Side-chain changes in a minibinder directed at a fungal ricin B lectin domain

The target was a ricin B lectin domain-containing protein from Clavulina sp. PMI_390, represented by a sequence that may cover only one of its domains: MASFSFDTTYSLIDGATGTVVAVYDGLLYNELPHEEDADQQWLLEDAGNGLSHIRSGGNSSLYIDAGADSQTQMPCTDQKWPWRIVKYQSDPSCLIVLTPGETRCMNLLDGNSNQGAKIVTHTVLGGHNQAWIFKATP

The starting design was a minibinder of 82 residues: MRRFRYKLDNGEWLNIEVDGSAVSTDLDDIDVEVTVNGDNLLLFIKADGETIAIIYLEGAQPDDDDPYVEYISDDDEDEDDQ

Predicted structure:
């Protein structure tokens, strides 16, 4: 059963493709895994009330942000956006990263396995491109 | 009506009944919300109003060997409801 610990740094691996969340120029993309790349490292922090902040390992002033709308590319900004991270029982190795209102989740656009695809929020559909393996990084 | 059970973290089974978009469970503090998309079900398991798990059932069925979700029946007589 997948879980995570606060104050631990993770690679966020897409359940459909095996590519990871990375930040470039303040926006989230998928990339092939590179464990030493701080732009692929994400620190989970307690936001209270069952919620989490997701801080950039490459820039401690920036956090994963939900962006303006569904299917808009998610930015990394100085806003401490809260996320509800829940079990994905269809694949127990994965978690779903929900907005607090639970209407949207972190989503690899179209399940695109090629590097440089957008990471967006999307309505929760239960596909593996919305499910993420939290792999602890050194 | 479809009947499932879901294994909670404490090892106990939550019984879940789904009839279209209507859902009931046998525990007071656990709610389930369902979204139906074609033949697929998306279940949000909620404790005290907060989602703790999401279950996606392709074809409205878990895998036969799923250790956490079991399909009970859609043909068993439900003496209380139809």

The site lay mostly on the target's strand residues R84, V86, K87, Y88, I96, L98 and T123, and on loops carrying Q89, S90, P92, E102 and V124 to H128, with M1, N49 and G50 also nearby. It thus mixed hydrophobic, polar and charged surfaces. All structures and outcomes described here were computed, and no statement about binding was checked by experiment. Each trial altered the best design up to that point, called the reference. At first this was the starting design, which could not be placed on the target with confidence.

Trial 1 combined L42I and I52N, in the binder's fifth and sixth strands, and predicted affinity stayed about level. The variant did adopt a defined pose, with I42 against the target's V124 and L125 and the backbone of N52 hydrogen-bonded to that of target K87. These contacts brought no clear advantage, and neither change was kept.

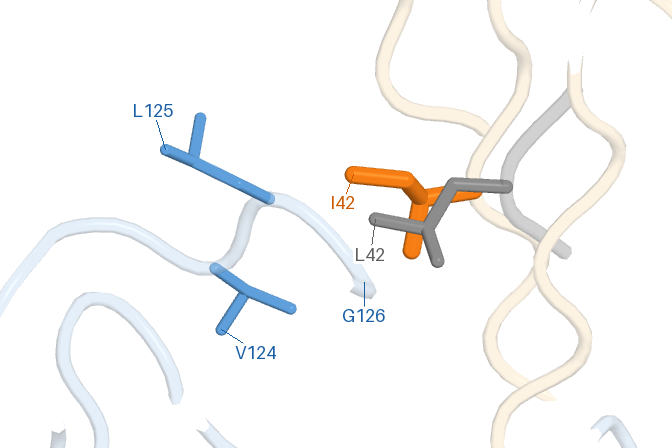
L42I beside target V124, L125 and G126, with the old side chain in gray, the new one in orange and the target's residues in blue. In every panel, a dashed line is a polar contact in that particular model; some don't hold up in repeat predictions, and the text doesn't count them.

In trial 2, L42M and A53M, in the same two strands, made predicted binding weaker. Methionine is flexible and much larger than alanine, but neither design had a reliable pose, so contacts could not explain the loss or assign it to one change.

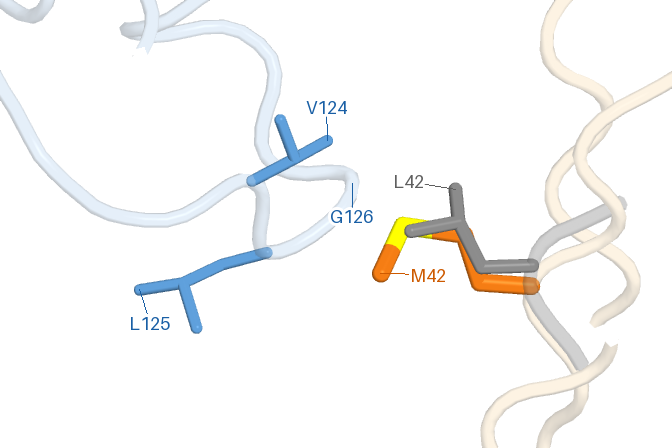
L42M with target V124, L125 and G126.

Trial 3 introduced Y68D in a binder loop, and predicted affinity fell. An aromatic ring gave way to a short carboxylate in an already acidic stretch. The binder's placement remained uncertain, leaving no contacts to compare.

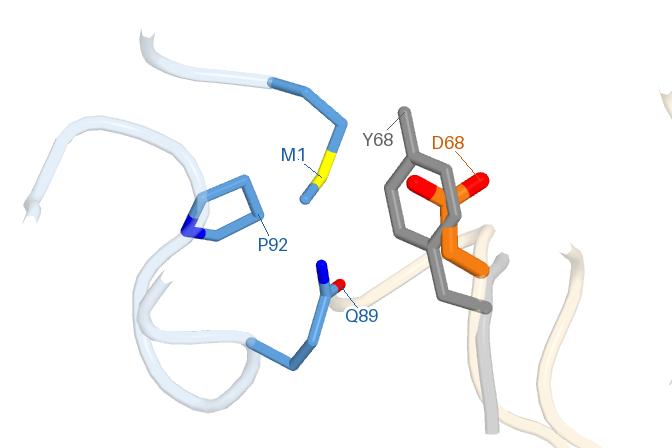
Y68D near target M1, Q89 and P92.

Y68H, in trial 4, was also expected to give a weaker binder, again without a dependable pose. Histidine retains a ring, though a smaller and more polar one, so the two results suggested that tyrosine's size or hydroxyl group mattered here.

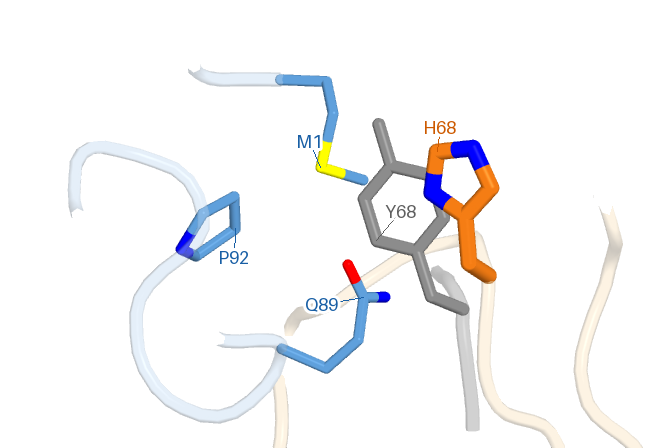
Y68H near target M1, Q89 and P92.

Trial 5 paired L42I with I54Y, in the sixth strand, and predicted binding was weaker. No trustworthy pose emerged. Since L42I had been tolerated in trial 1, the bulky tyrosine was the likelier cause, although neither change was tested alone.

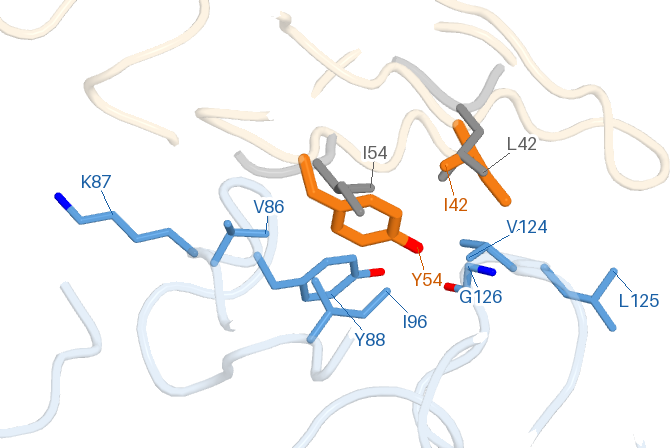
I54Y and L42I with target V86 to Y88, I96 and V124 to G126.

With Y56F in trial 6, predicted affinity hardly moved. Removing the hydroxyl from this sixth-strand residue gave a model in which F56 lay against target G126 and made a backbone hydrogen bond to target S90. As in trial 1, a defined pose alone was not enough, and the starting design remained the reference.

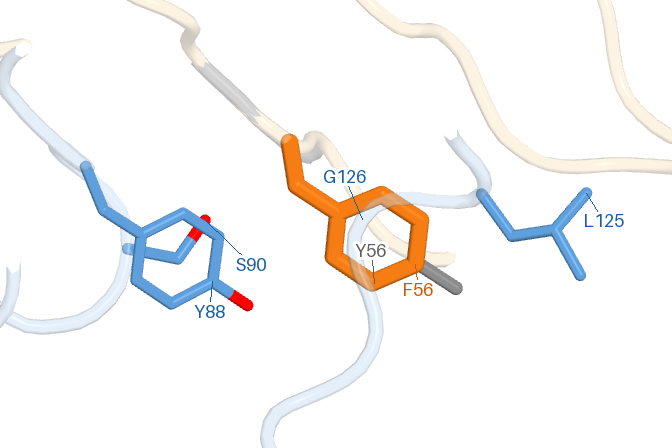
Y56F among target Y88, S90, L125 and G126.

Trial 7 made the loop change D66N, and predicted affinity rose. The binder now took a definite position, with N66 hydrogen-bonded to the backbone of target Q89. Asparagine is about the size of aspartate, but its neutral amide can donate a hydrogen bond, which plausibly suited it better to an exposed stretch of backbone. This variant became the reference.

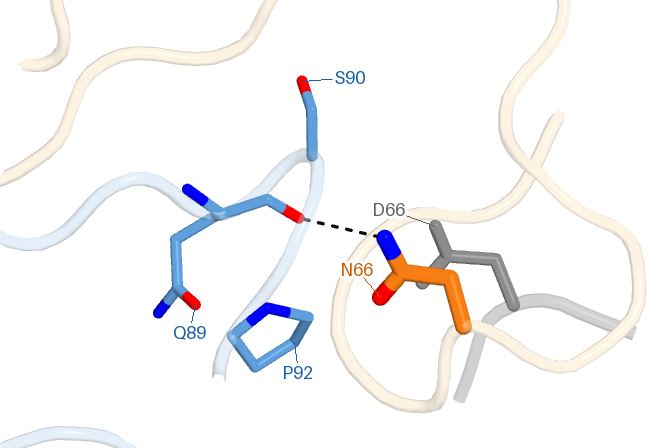
D66N beside target Q89, S90 and P92.

Trial 8 added Y6F and V69K, in the first and seventh strands, and predicted binding was far weaker. In the reference, Y6 had rested against target Q89 and hydrogen-bonded to it, while V69 just reached the same residue. The variant lost its defined pose and was discarded. Either removing the hydroxyl or placing a long, charged side chain near Q89 could have been responsible.

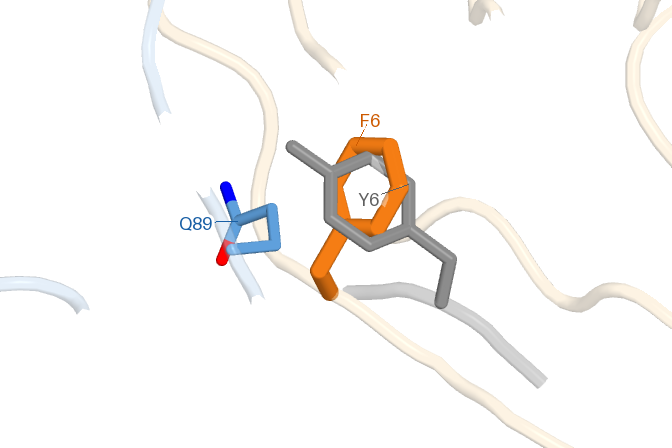
Y6F with target Q89.

In trial 9, I52E in the sixth strand and D63P in a loop raised predicted affinity sharply. I52 had only grazed the target's V86 and K87, whereas E52 formed a backbone-to-backbone hydrogen bond with K87, of the kind that joins neighbouring strands. N52 had made the same bond in trial 1, so it did not require glutamate. P63 settled against target S90, which D63 had scarcely reached, and the binder's N66 gained a hydrogen bond to the S90 backbone. Proline may have stiffened the loop in a useful shape, but the contributions of the two changes could not be separated. Both were carried forward.

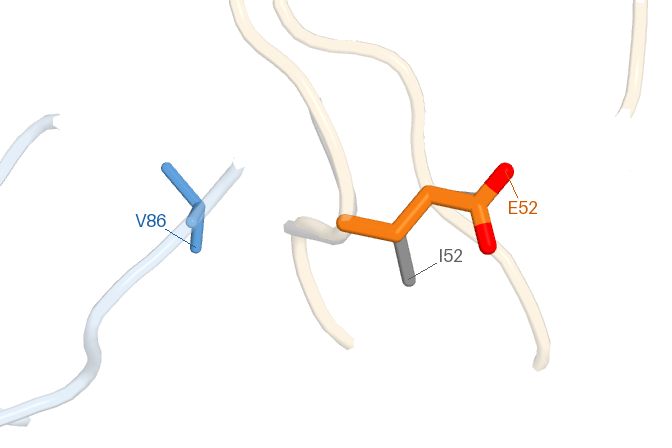
I52E with target V86.

Trial 10 introduced Y56P, and the result was expected to be a stronger binder. Y56 had contacted target G126 and made a backbone hydrogen bond to S90, while P56 lay against the target's Y88 and S90. Elsewhere, the binder's N37 came against target T123 and hydrogen-bonded to the backbone of V124, and its N40 met target L125. In exchange, N66 lost its bond to the target's S90 backbone and Y68 its contact with Q89. The compact proline may have let neighbouring strands approach more closely than a large ring allowed, which would fit the neutral result for phenylalanine. The reference now carried I52E, Y56P, D63P and D66N.

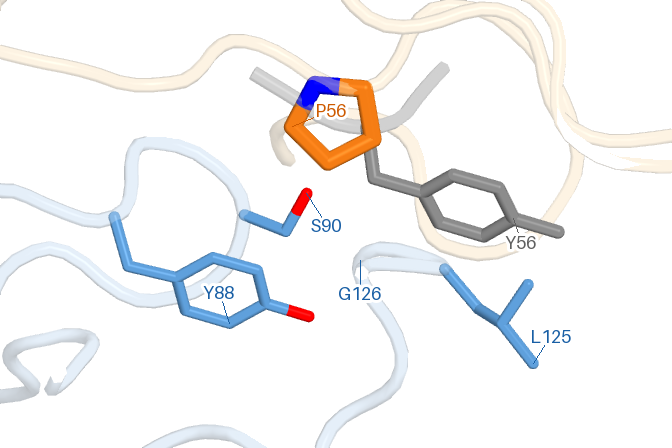
Y56P among target Y88, S90, L125 and G126.

Predicted affinity fell with the loop change D9P in trial 11. D9 had formed a salt bridge with target K87, whereas proline made no lasting contact, and the binder's N66 also lost a hydrogen bond to target Q89. Loss of the charge pair was the simplest explanation, though proline may also have distorted the loop.

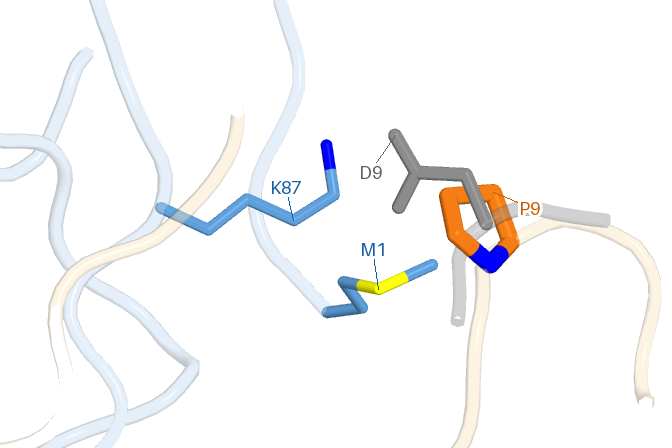
D9P near target M1 and K87.

Trial 12 placed A22S in the third strand and left predicted binding essentially unchanged. Neither alanine nor serine engaged the target consistently, so the added hydroxyl had no evident partner there. The change was not retained.

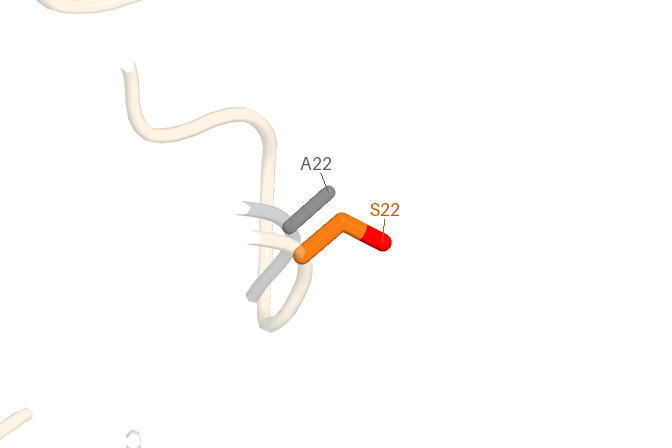
A22S, with no target residue close enough to be drawn.

Trial 13 tested Y68R, and predicted binding weakened. In the reference, Y68 lay against the target's M1 and P92 and hydrogen-bonded to the M1 backbone. Arginine lost these contacts and brought a positive charge close to target K87. Repulsion probably contributed, but aspartate and histidine had also lowered predicted affinity in the starting design, which pointed to the loss of tyrosine itself as the common factor.

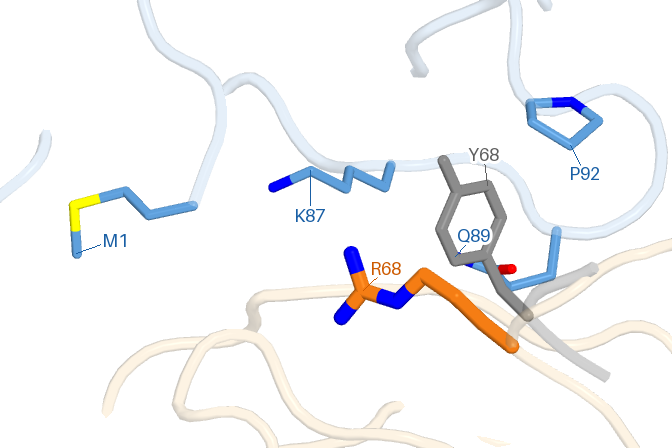
Y68R with target M1, K87, Q89 and P92.

I55Y, in trial 14, produced a steep fall in predicted affinity. I55 had sat against target Q89 from the sixth strand, and with tyrosine there the binder could no longer be placed reliably. Branched isoleucine favors strands, and the longer ring may have crowded Q89 or disturbed the strand that paired with the target.

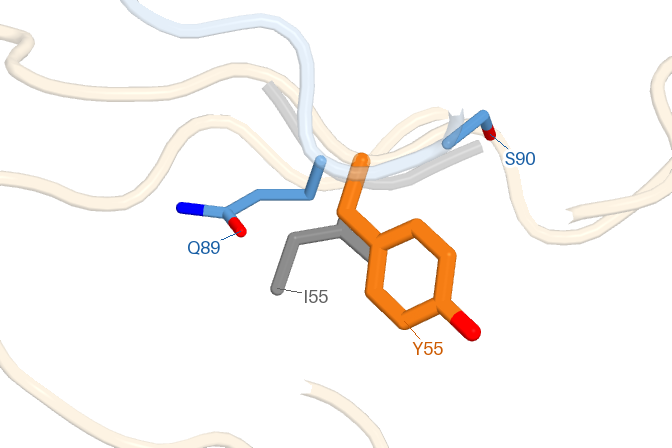
I55Y beside target Q89 and S90.

The N66Y variant of trial 15 was expected to be a much weaker binder. N66 had hydrogen-bonded to both the backbone and the side chain of target Q89 while touching P92, and the variant had no convincing pose. Together with trial 7, this suggested that the position needed a small, neutral amide, for which neither a carboxylate nor a large ring could substitute.

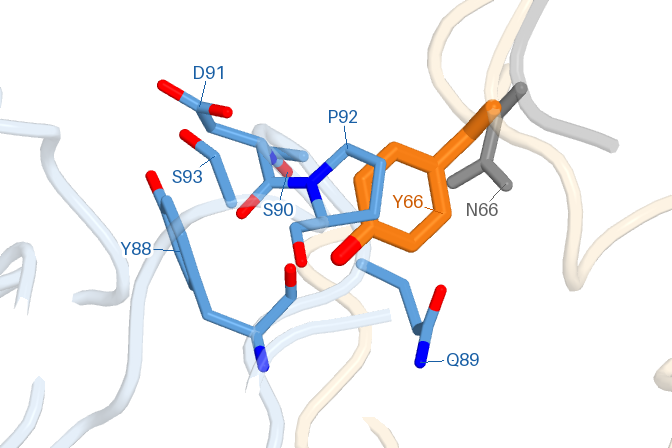
N66Y laid onto the earlier design's pose, with target Y88 to S93.

In trial 16, K7F in the first strand lowered predicted affinity. Both side chains only brushed target M1, so the local contacts did not explain the result. Farther away, the binder's P63 gained contact with target Q89, but N37 and N40 lost their hold on the target's T123 to L125. The binder may therefore have shifted at the expense of that edge of the site.

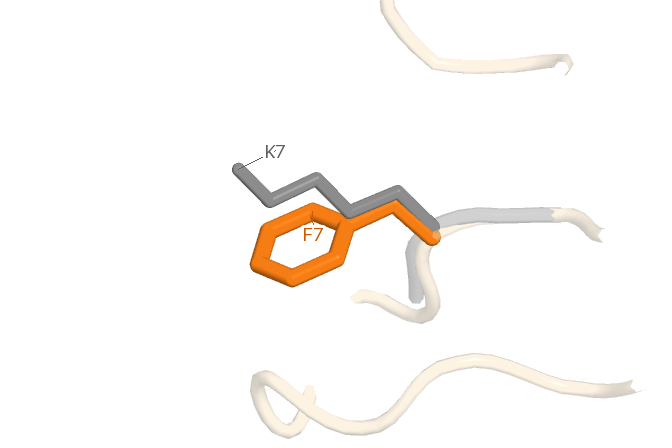
K7F, with no target residue near enough to be shown.

Trial 17 made F44Y in the fifth strand, and predicted binding was far weaker. F44 had pressed against target V124, whereas Y44 made only glancing contact with V124 and E102, and the binder's N37 no longer rested on target T123. A single hydroxyl apparently sufficed to spoil this hydrophobic contact, perhaps because it lacked room or was costly to bury.

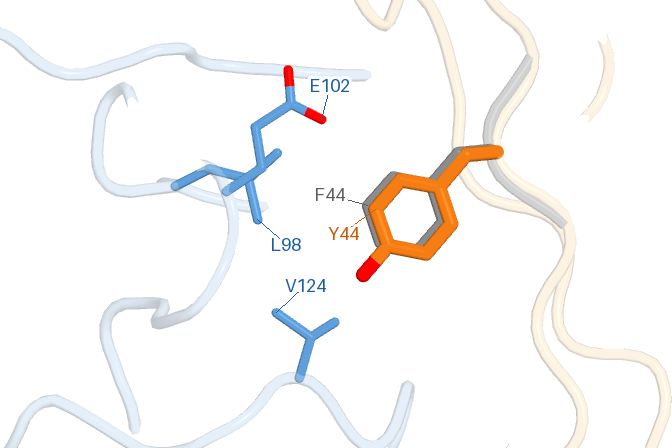
F44Y with target L98, E102 and V124.

Trial 18 combined the loop changes L27K and Q61L, with no appreciable effect on predicted affinity. Position 27 had no persistent contact before or after, and position 61 only skimmed target S90 in either form. Both appeared peripheral, and the reference was retained.

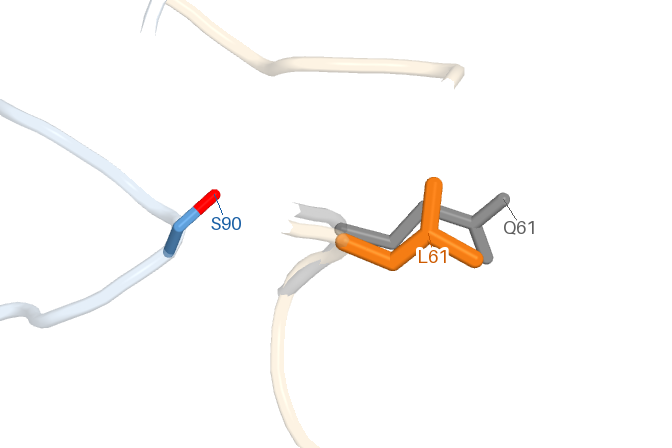
Q61L beside target S90.

The best design overall was that of trial 10, carrying I52E, Y56P, D63P and D66N. Its interface was modelled with confidence, and it was expected to be a far stronger binder than the starting design. Its sequence was: MRRFRYKLDNGEWLNIEVDGSAVSTDLDDIDVEVTVNGDNLLLFIKADGETEAIIPLEGAQPPDDNPYVEYISDDDEDEDDQ

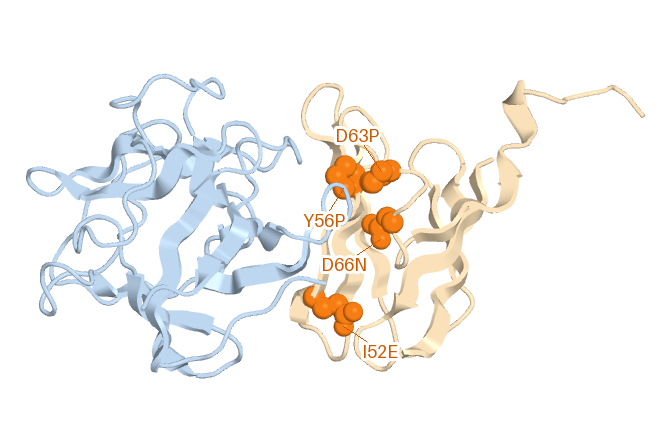
The whole final complex, with the target in pale blue, the binder in pale orange and the side chains that differ from the start as orange spheres.

Taken together, the predictions favored a binder that paired its sixth strand with the target backbone, through E52 to K87 and through I54 to K87 and Q89. Hydrophobic side chains adjoined this pairing, with the binder's I54 covering target V86, I96 and L98, its L42 and F44 meeting V124, and a compact proline at 56 fitting against Y88 and S90. The binder's N37 and N40 held the edge at target T123 to L125. Its D9, K46 and E50 formed salt bridges with the target's K87, E102 and R84, respectively, although only the first was probed by a change.

Around target Q89, the favored arrangement comprised the binder's Y6, I55, P62 and V69, with a small, neutral amide at 66 to supply hydrogen bonds. Nearby, the predictions preferred tyrosine at 68 against target M1 and P92, and proline at 63 against S90, the latter tested only together with E52. They disfavored tyrosine at 55 or 66, a hydroxyl on F44, phenylalanine at 7, proline in place of the acid at 9, and charged or smaller polar replacements for Y68.